A methionine on one of the target's helices lies beneath a row of hydrophobic binder side chains, with a pair of tyrosines on the helix next to it. The target is a DUF458 domain-containing protein from Eubacteriales, and the starting design is a 64-residue minibinder that lays two helices across this surface. All structures and outcomes here come from computation, not experiment.

Target sequence: MSEGNTILFDENTVFRSLGKGELSFKDVFNEIINYIKDDKNSSYKISIGTDSQVSSKTFFVTCIHVHRVGKGAIGFLHKSQLARPIKNLREKIYMETCITLQLAYLFDEERISKIYRTLGKKGITFEFHIDIGKKGETKVLINEMVGMVKGLNFVPKIKPDSFCASCFADRYTKAI

Starting binder sequence: DDDDDDDDDDEEIYREIIRYLMRIAREESRKIVSGDLSGGDIDKRFRAILAFLKAVYKLKEKLQ

Folding the sequences together gives this model.
Amino acid sequence: MSEGNTILFDENTVFRSLGKGELSFKDVFNEIINYIKDDKNSSYKISIGTDSQVSSKTFFVTCIHVHRVGKGAIGFLHKSQLARPIKNLREKIYMETCITLQLAYLFDEERISKIYRTLGKKGITFEFHIDIGKKGETKVLINEMVGMVKGLNFVPKIKPDSFCASCFADRYTKAI
Amino acid sequence: DDDDDDDDDDEEIYREIIRYLMRIAREESRKIVSGDLSGGDIDKRFRAILAFLKAVYKLKEKLQ
Repeated sequence: MSEGNTILFDENTVFRSLGKGELSFKDVFNEIINYIKDDKNSSYKISIGTDSQVSSKTFFVTCIHVHRVGKGAIGFLHKSQLARPIKNLREKIYMETCITLQLAYLFDEERISKIYRTLGKKGITFEFHIDIGKKGETKVLINEMVGMVKGLNFVPKIKPDSFCASCFADRYTKAI
Repeated sequence: DDDDDDDDDDEEIYREIIRYLMRIAREESRKIVSGDLSGGDIDKRFRAILAFLKAVYKLKEKLQ
């Protein structure tokens, strides 16, 4: 049943990749490991984030982005929806953040440890992207959101250093 | 608890509390994501997630 009211992730959640079609999260994780193994002389930023578009419904795009610094990137996208429009900006940010948190929980200690064993901790940065900024009405949320993300093994990123999944999809063929 | 060495127990206690806080934060985020909560209920549950994950950070600092 397609309930637009729930977005629950587990290791079988399906993401769309560029070039490899649909992959479960379990397979996405293996692709990330293989990507790092292909070039152990690089540094990597592994970023997660969710963006939304509101019309008669609310549509979410959640992205996993793996940036091989100075060389290129791979990405994986998940689309979901809520059967109602989210009219309140704070509720929209909370929903986006909770969807990203579901993905952050999938990068558990075992999976993070395996990434570190593949390359070394110094070459890996995990980023949690939040669509808030120092300008505009979302700035009051910055301290709360940054403090929350520090409890995870992720570095918080806000505007302008955060990106939505649609931005990654458009830029993937041109990314460095 | 009965069989644990007291000198090593503080670290395992912190790790157990971290696992518990992460579990309840995950459960609260899943309730929000399910999508039928009012704005006030979403705010209250998100504030709980903030508190739990901030506590996780503080405990992780003690383990370093």

The binder's first helix runs along the target's Cys98 and Tyr105. Its second passes from the target's Tyr94, over that methionine, Met148, to Gly151 and Asn153. Each round makes one change to the current lead, initially the starting design.

In the first round, R30L seems, in the prediction, not to matter for binding. The arginine on the first helix rests against the target's Leu8, whereas leucine meets Gln102. One contact apparently substitutes for another, and the change is not kept.

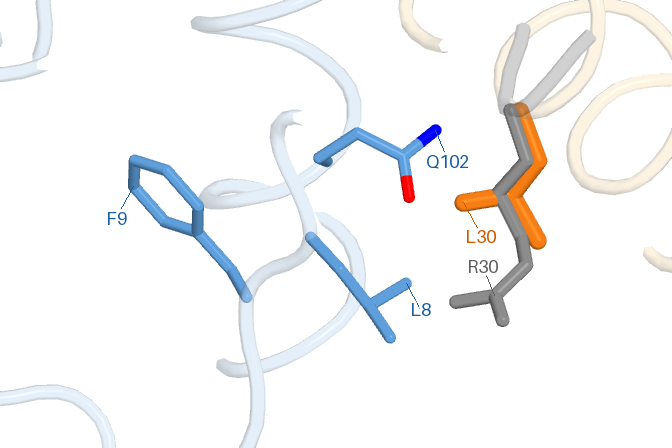
R30L near the target's Leu8, Phe9 and Gln102, with the old side chain in gray, the new one in orange and target residues in blue. Throughout, dashed lines are the polar contacts of just the one model drawn; the description keeps to bonds found in a majority of the models.

L53I yields a binder predicted to grip the target far less firmly than the current lead. On the second helix, isoleucine retains leucine's contacts with the target's Met148 and Leu152 and adds Gly151, while the binder's Val56 loses Gly151. Branching close to the backbone may make isoleucine an awkward fit.

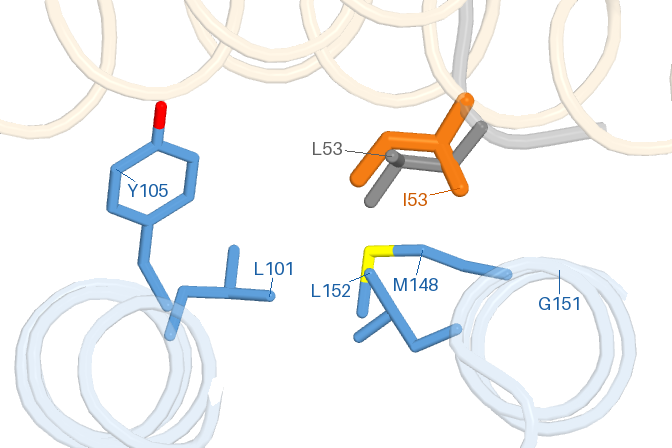
L53I with the target's Met148, Gly151 and Leu152.

Predicted affinity for the F46W variant stays about the same. Like phenylalanine, tryptophan on the second helix covers the target's Tyr94, Thr97, Cys98, Met145 and Met148. This largely hydrophobic patch appears to accept a bigger ring without rewarding it, so Phe46 stays.

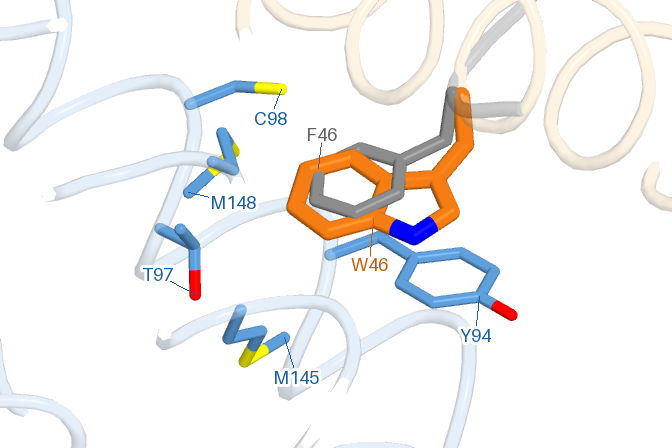
F46W among the target's Tyr94, Thr97, Cys98, Met145 and Met148.

A25G is expected to make little difference to binding and is set aside. Alanine and glycine alike only graze the target's Tyr105, so the lost methyl group on the first helix probably contributes little.

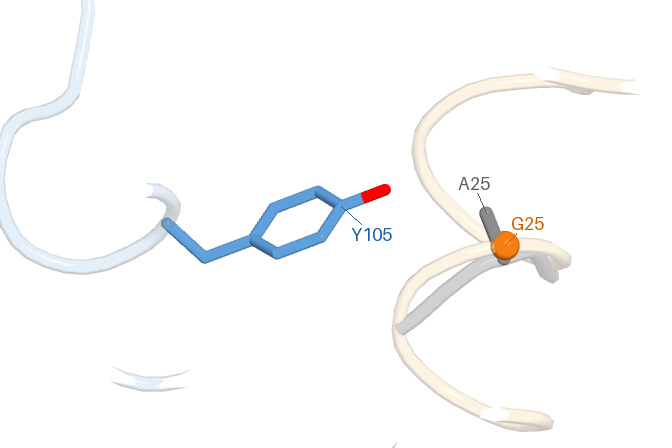
A25G beside the target's Tyr105.

V56K gives a binder modelled to hold the target far less firmly. Valine on the second helix sits against the target's Gly151; with lysine, the complex cannot be placed reliably. A long, charged side chain may be hard to accommodate so near the target's backbone.

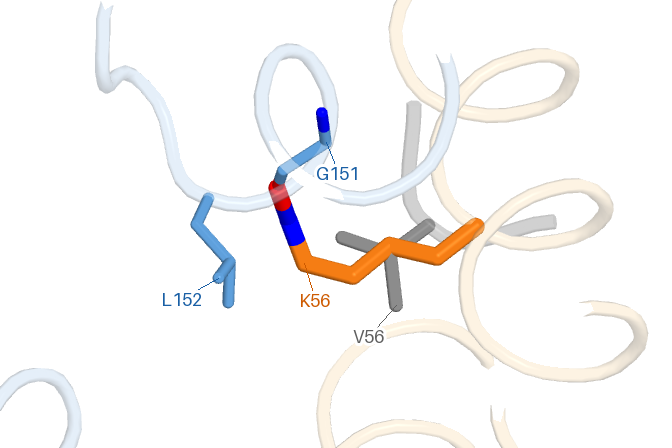
V56K near the target's Gly151 and Leu152.

Predicted affinity for F46I drops sharply. Isoleucine still reaches the target's Tyr94 and Met148 but gives up Thr97, Cys98 and Met145. Given the tolerance for tryptophan, the patch seems to need the breadth of a ring as well as hydrophobicity.

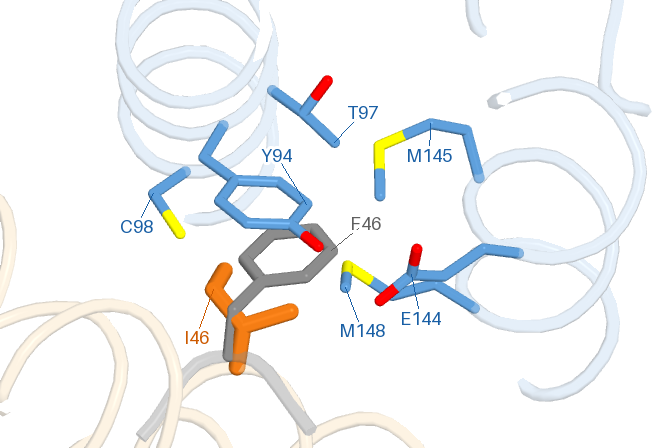
F46I with the target's Tyr94, Thr97, Cys98, Met145 and Met148.

L53A is computed to hurt binding badly. Alanine keeps the target's Met148 but falls short of Leu152. Together with the isoleucine result, this suggests that both the reach and the shape of leucine count.

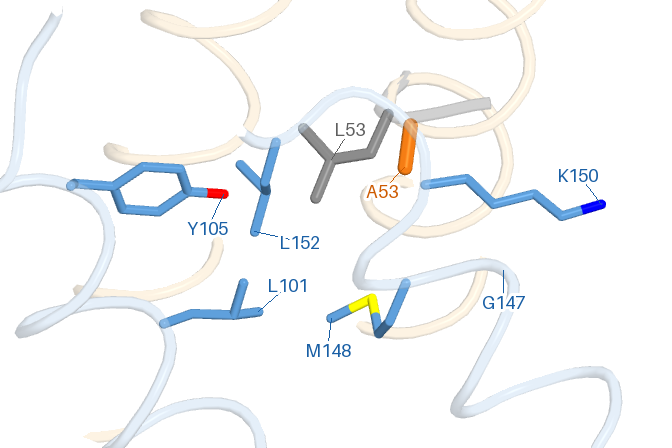
L53A near the target's Met148 and Leu152.

R26M produces a binder expected to grip about as firmly as the current lead. Methionine on the first helix preserves arginine's contact with the target's Tyr105, adding Leu101 and a backbone hydrogen bond to Gln102. The extra contacts bring no clear gain, and Arg26 remains.

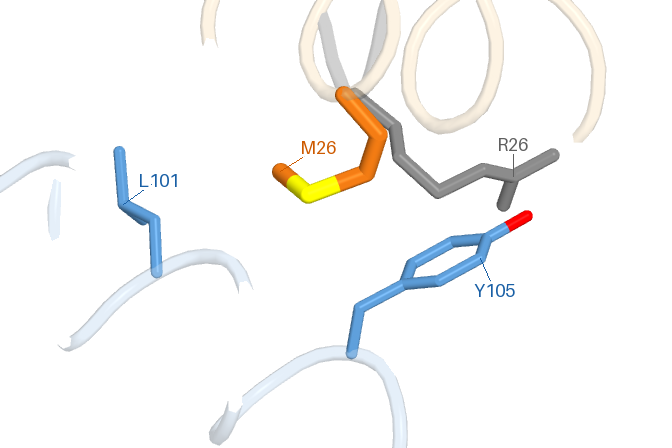
R26M beside the target's Leu101 and Tyr105.

Predicted affinity for V56M goes down. Methionine touches the target's Gly151 just as valine does, so the contacts do not explain the loss. Since lysine also fares poorly, a compact side chain may suit this spot better than a long, flexible one.

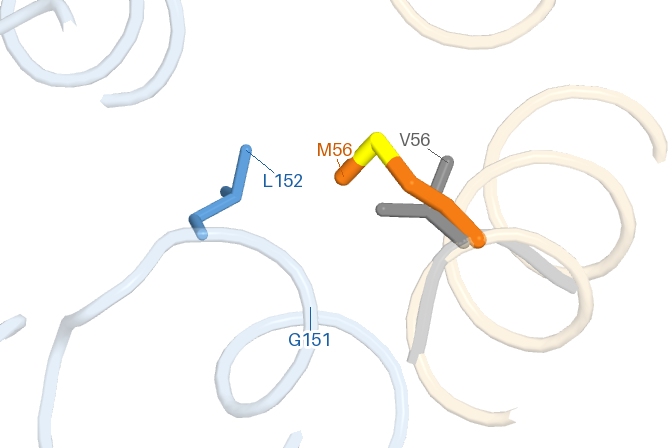
V56M with the target's Gly151 and Leu152.

K54T seems, by the computation, to help binding. Lysine on the second helix hardly reaches the target's Gly147, whereas threonine settles against it and hydrogen-bonds to the backbone of Met148. Glycine leaves the target's main chain exposed, which plausibly suits a short side chain bearing a hydroxyl. Elsewhere, the backbones of the binder's Met22 and Arg26 gain hydrogen bonds to Tyr105, although these also appear with the neutral A25G. The variant becomes the current lead.

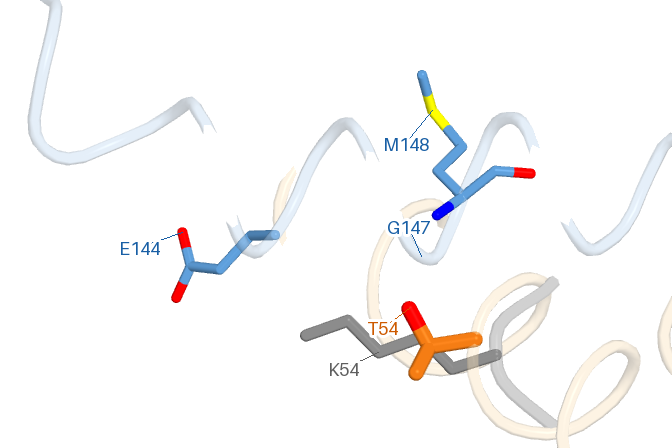
K54T beside the target's Glu144, Gly147 and Met148.

S29I yields a binder predicted to grip more firmly than the current lead. Serine on the first helix touches only the target's Cys98, while isoleucine extends to Leu101 and Tyr105. Covering this nonpolar surface probably outweighs the losses elsewhere, where the binder's Met22 leaves Leu152 and its Arg30 gives up a hydrogen bond to the Phe9 backbone. The change is carried forward alongside K54T.

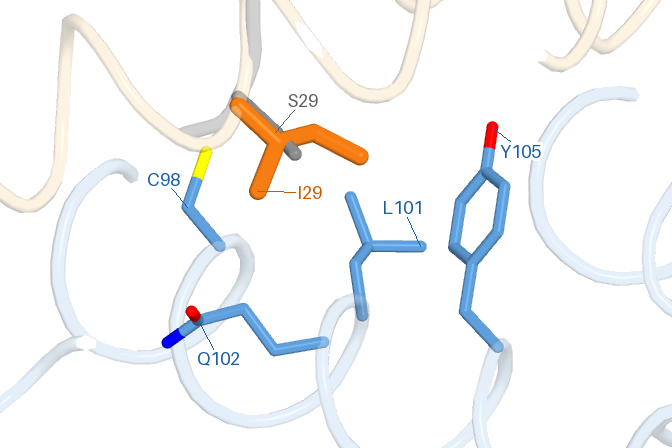
S29I among the target's Cys98, Leu101, Gln102 and Tyr105.

Predicted affinity for K60R is essentially unchanged. Late in the second helix, arginine keeps lysine's salt bridge with the target's Glu109 and its hydrogen bond to the Gly151 backbone, losing the one to Asn153. Either positive side chain appears to serve, and Lys60 stays.

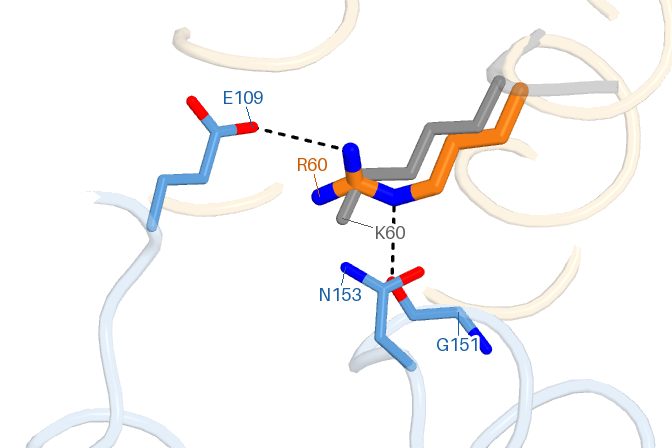
K60R with the target's Glu109, Gly151 and Asn153.

L50I appears in the model not to matter for binding and is not adopted. Leucine on the second helix meets the target's Glu144, Met145 and Met148, and isoleucine only Glu144. The same substitution is costly at binder position 53, so neighboring turns of a helix can differ greatly in tolerance.

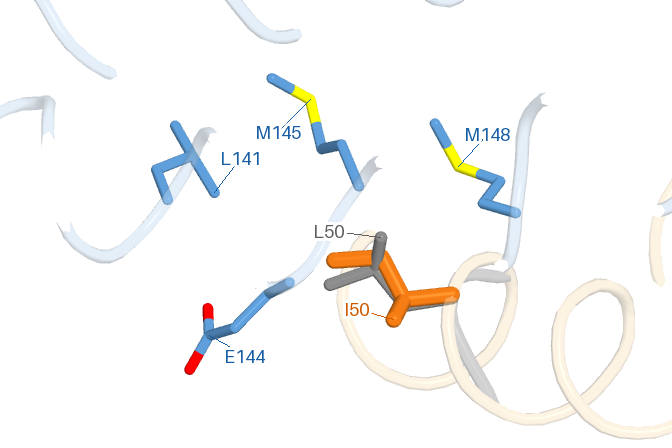
L50I near the target's Glu144, Met145 and Met148.

M22L gives a binder expected to hold on about as firmly, leaving the current lead in place. Both residues lie against the target's Tyr105 from the first helix and hydrogen-bond to it through their backbone, an interaction that needs no particular side chain.

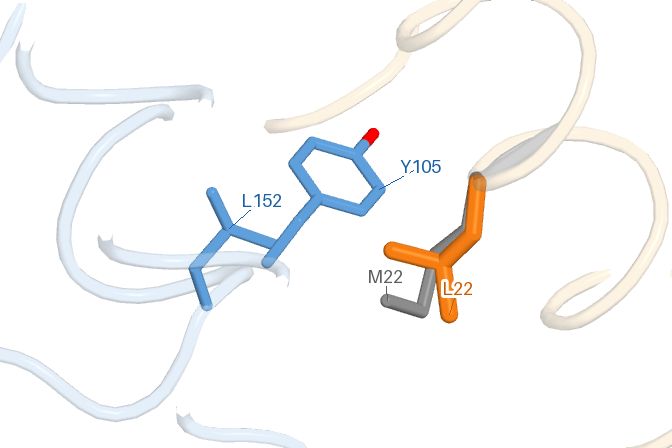
M22L beside the target's Tyr105 and Leu152.

Predicted affinity for L53V falls. Like isoleucine, valine keeps the target's Met148 and Leu152 and adds Gly151. However, the binder's Thr54 loses its hold on Gly147 and the Met148 backbone, and its Ile49 leaves Met148. Early branching at this position may shift the helix enough to disturb its neighbors.

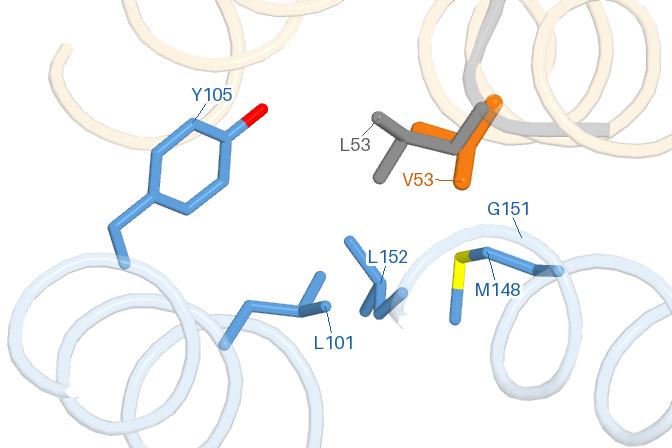
L53V with the target's Met148, Gly151 and Leu152.

F46Y is computed to have little effect on binding and is not kept. Tyrosine retains the target's Tyr94, Thr97, Cys98 and Met148, though not Met145. Again, an aromatic ring seems to be what this position needs.

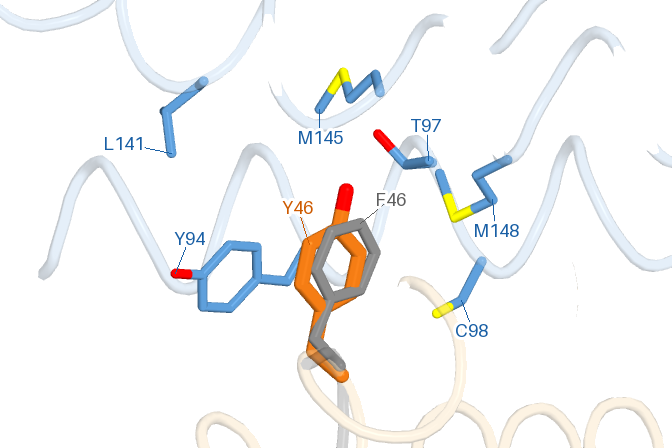
F46Y among the target's Tyr94, Thr97, Cys98, Met145 and Met148.

I42E yields a binder predicted to grip far less firmly. Isoleucine, early in the second helix, lies against the target's Glu91 and Tyr94, and the glutamate variant has no dependable modelled arrangement. Repulsion from Glu91 and the loss of nonpolar cover for Tyr94 are plausible causes.

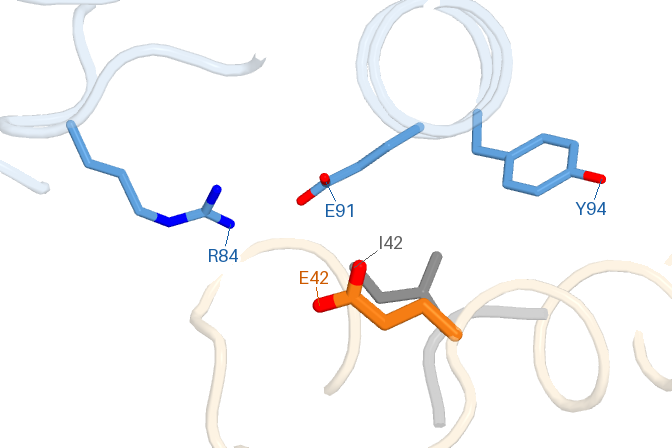
I42E near the target's Arg84, Glu91 and Tyr94.

Predicted affinity for V33A stays about the same, so Val33 remains. Alanine on the first helix keeps the target's Cys98 and Ile99 but loses Ile7 and Gln102, contacts that appear dispensable.

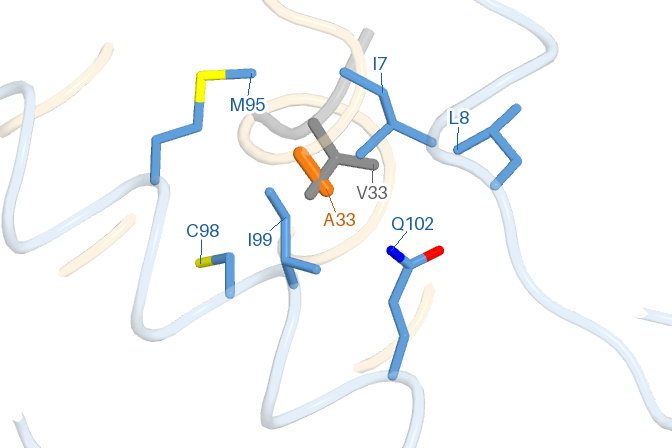
V33A with the target's Ile7, Cys98, Ile99 and Gln102.

The best design overall carries K54T and S29I. It is predicted to bind far better than the starting design, with a confidently modelled interface.

Final binder sequence: DDDDDDDDDDEEIYREIIRYLMRIAREEIRKIVSGDLSGGDIDKRFRAILAFLTAVYKLKEKLQ

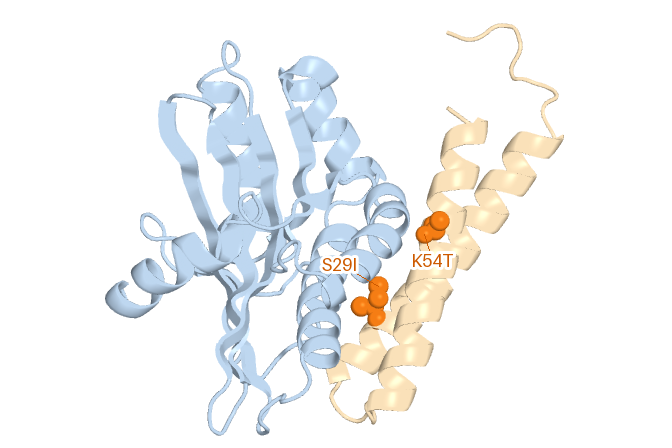
The final complex, with the target in pale blue, the binder in pale orange and the side chains that differ from the start as orange spheres.

For this target, the predictions favor a binder whose second helix supplies closely fitted hydrophobic side chains: isoleucine at 42 against the target's Glu91 and Tyr94, an aromatic ring at 46 between Tyr94 and Met148, leucine at 53 against Met148 and Leu152, and compact valine at 56 over Gly151. They also favor threonine at binder position 54, able to reach the target's Met148 backbone, and isoleucine at 29, spanning its Cys98, Leu101 and Tyr105.

Lysine and arginine do about equally well at binder position 60, opposite the target's Glu109, and positions 22, 25, 26, 30, 33 and 50 each tolerate the one substitution tried. The predictions argue against a negative charge at 42, losing the ring at 46, a shorter or beta-branched residue at 53, and a long side chain at 56.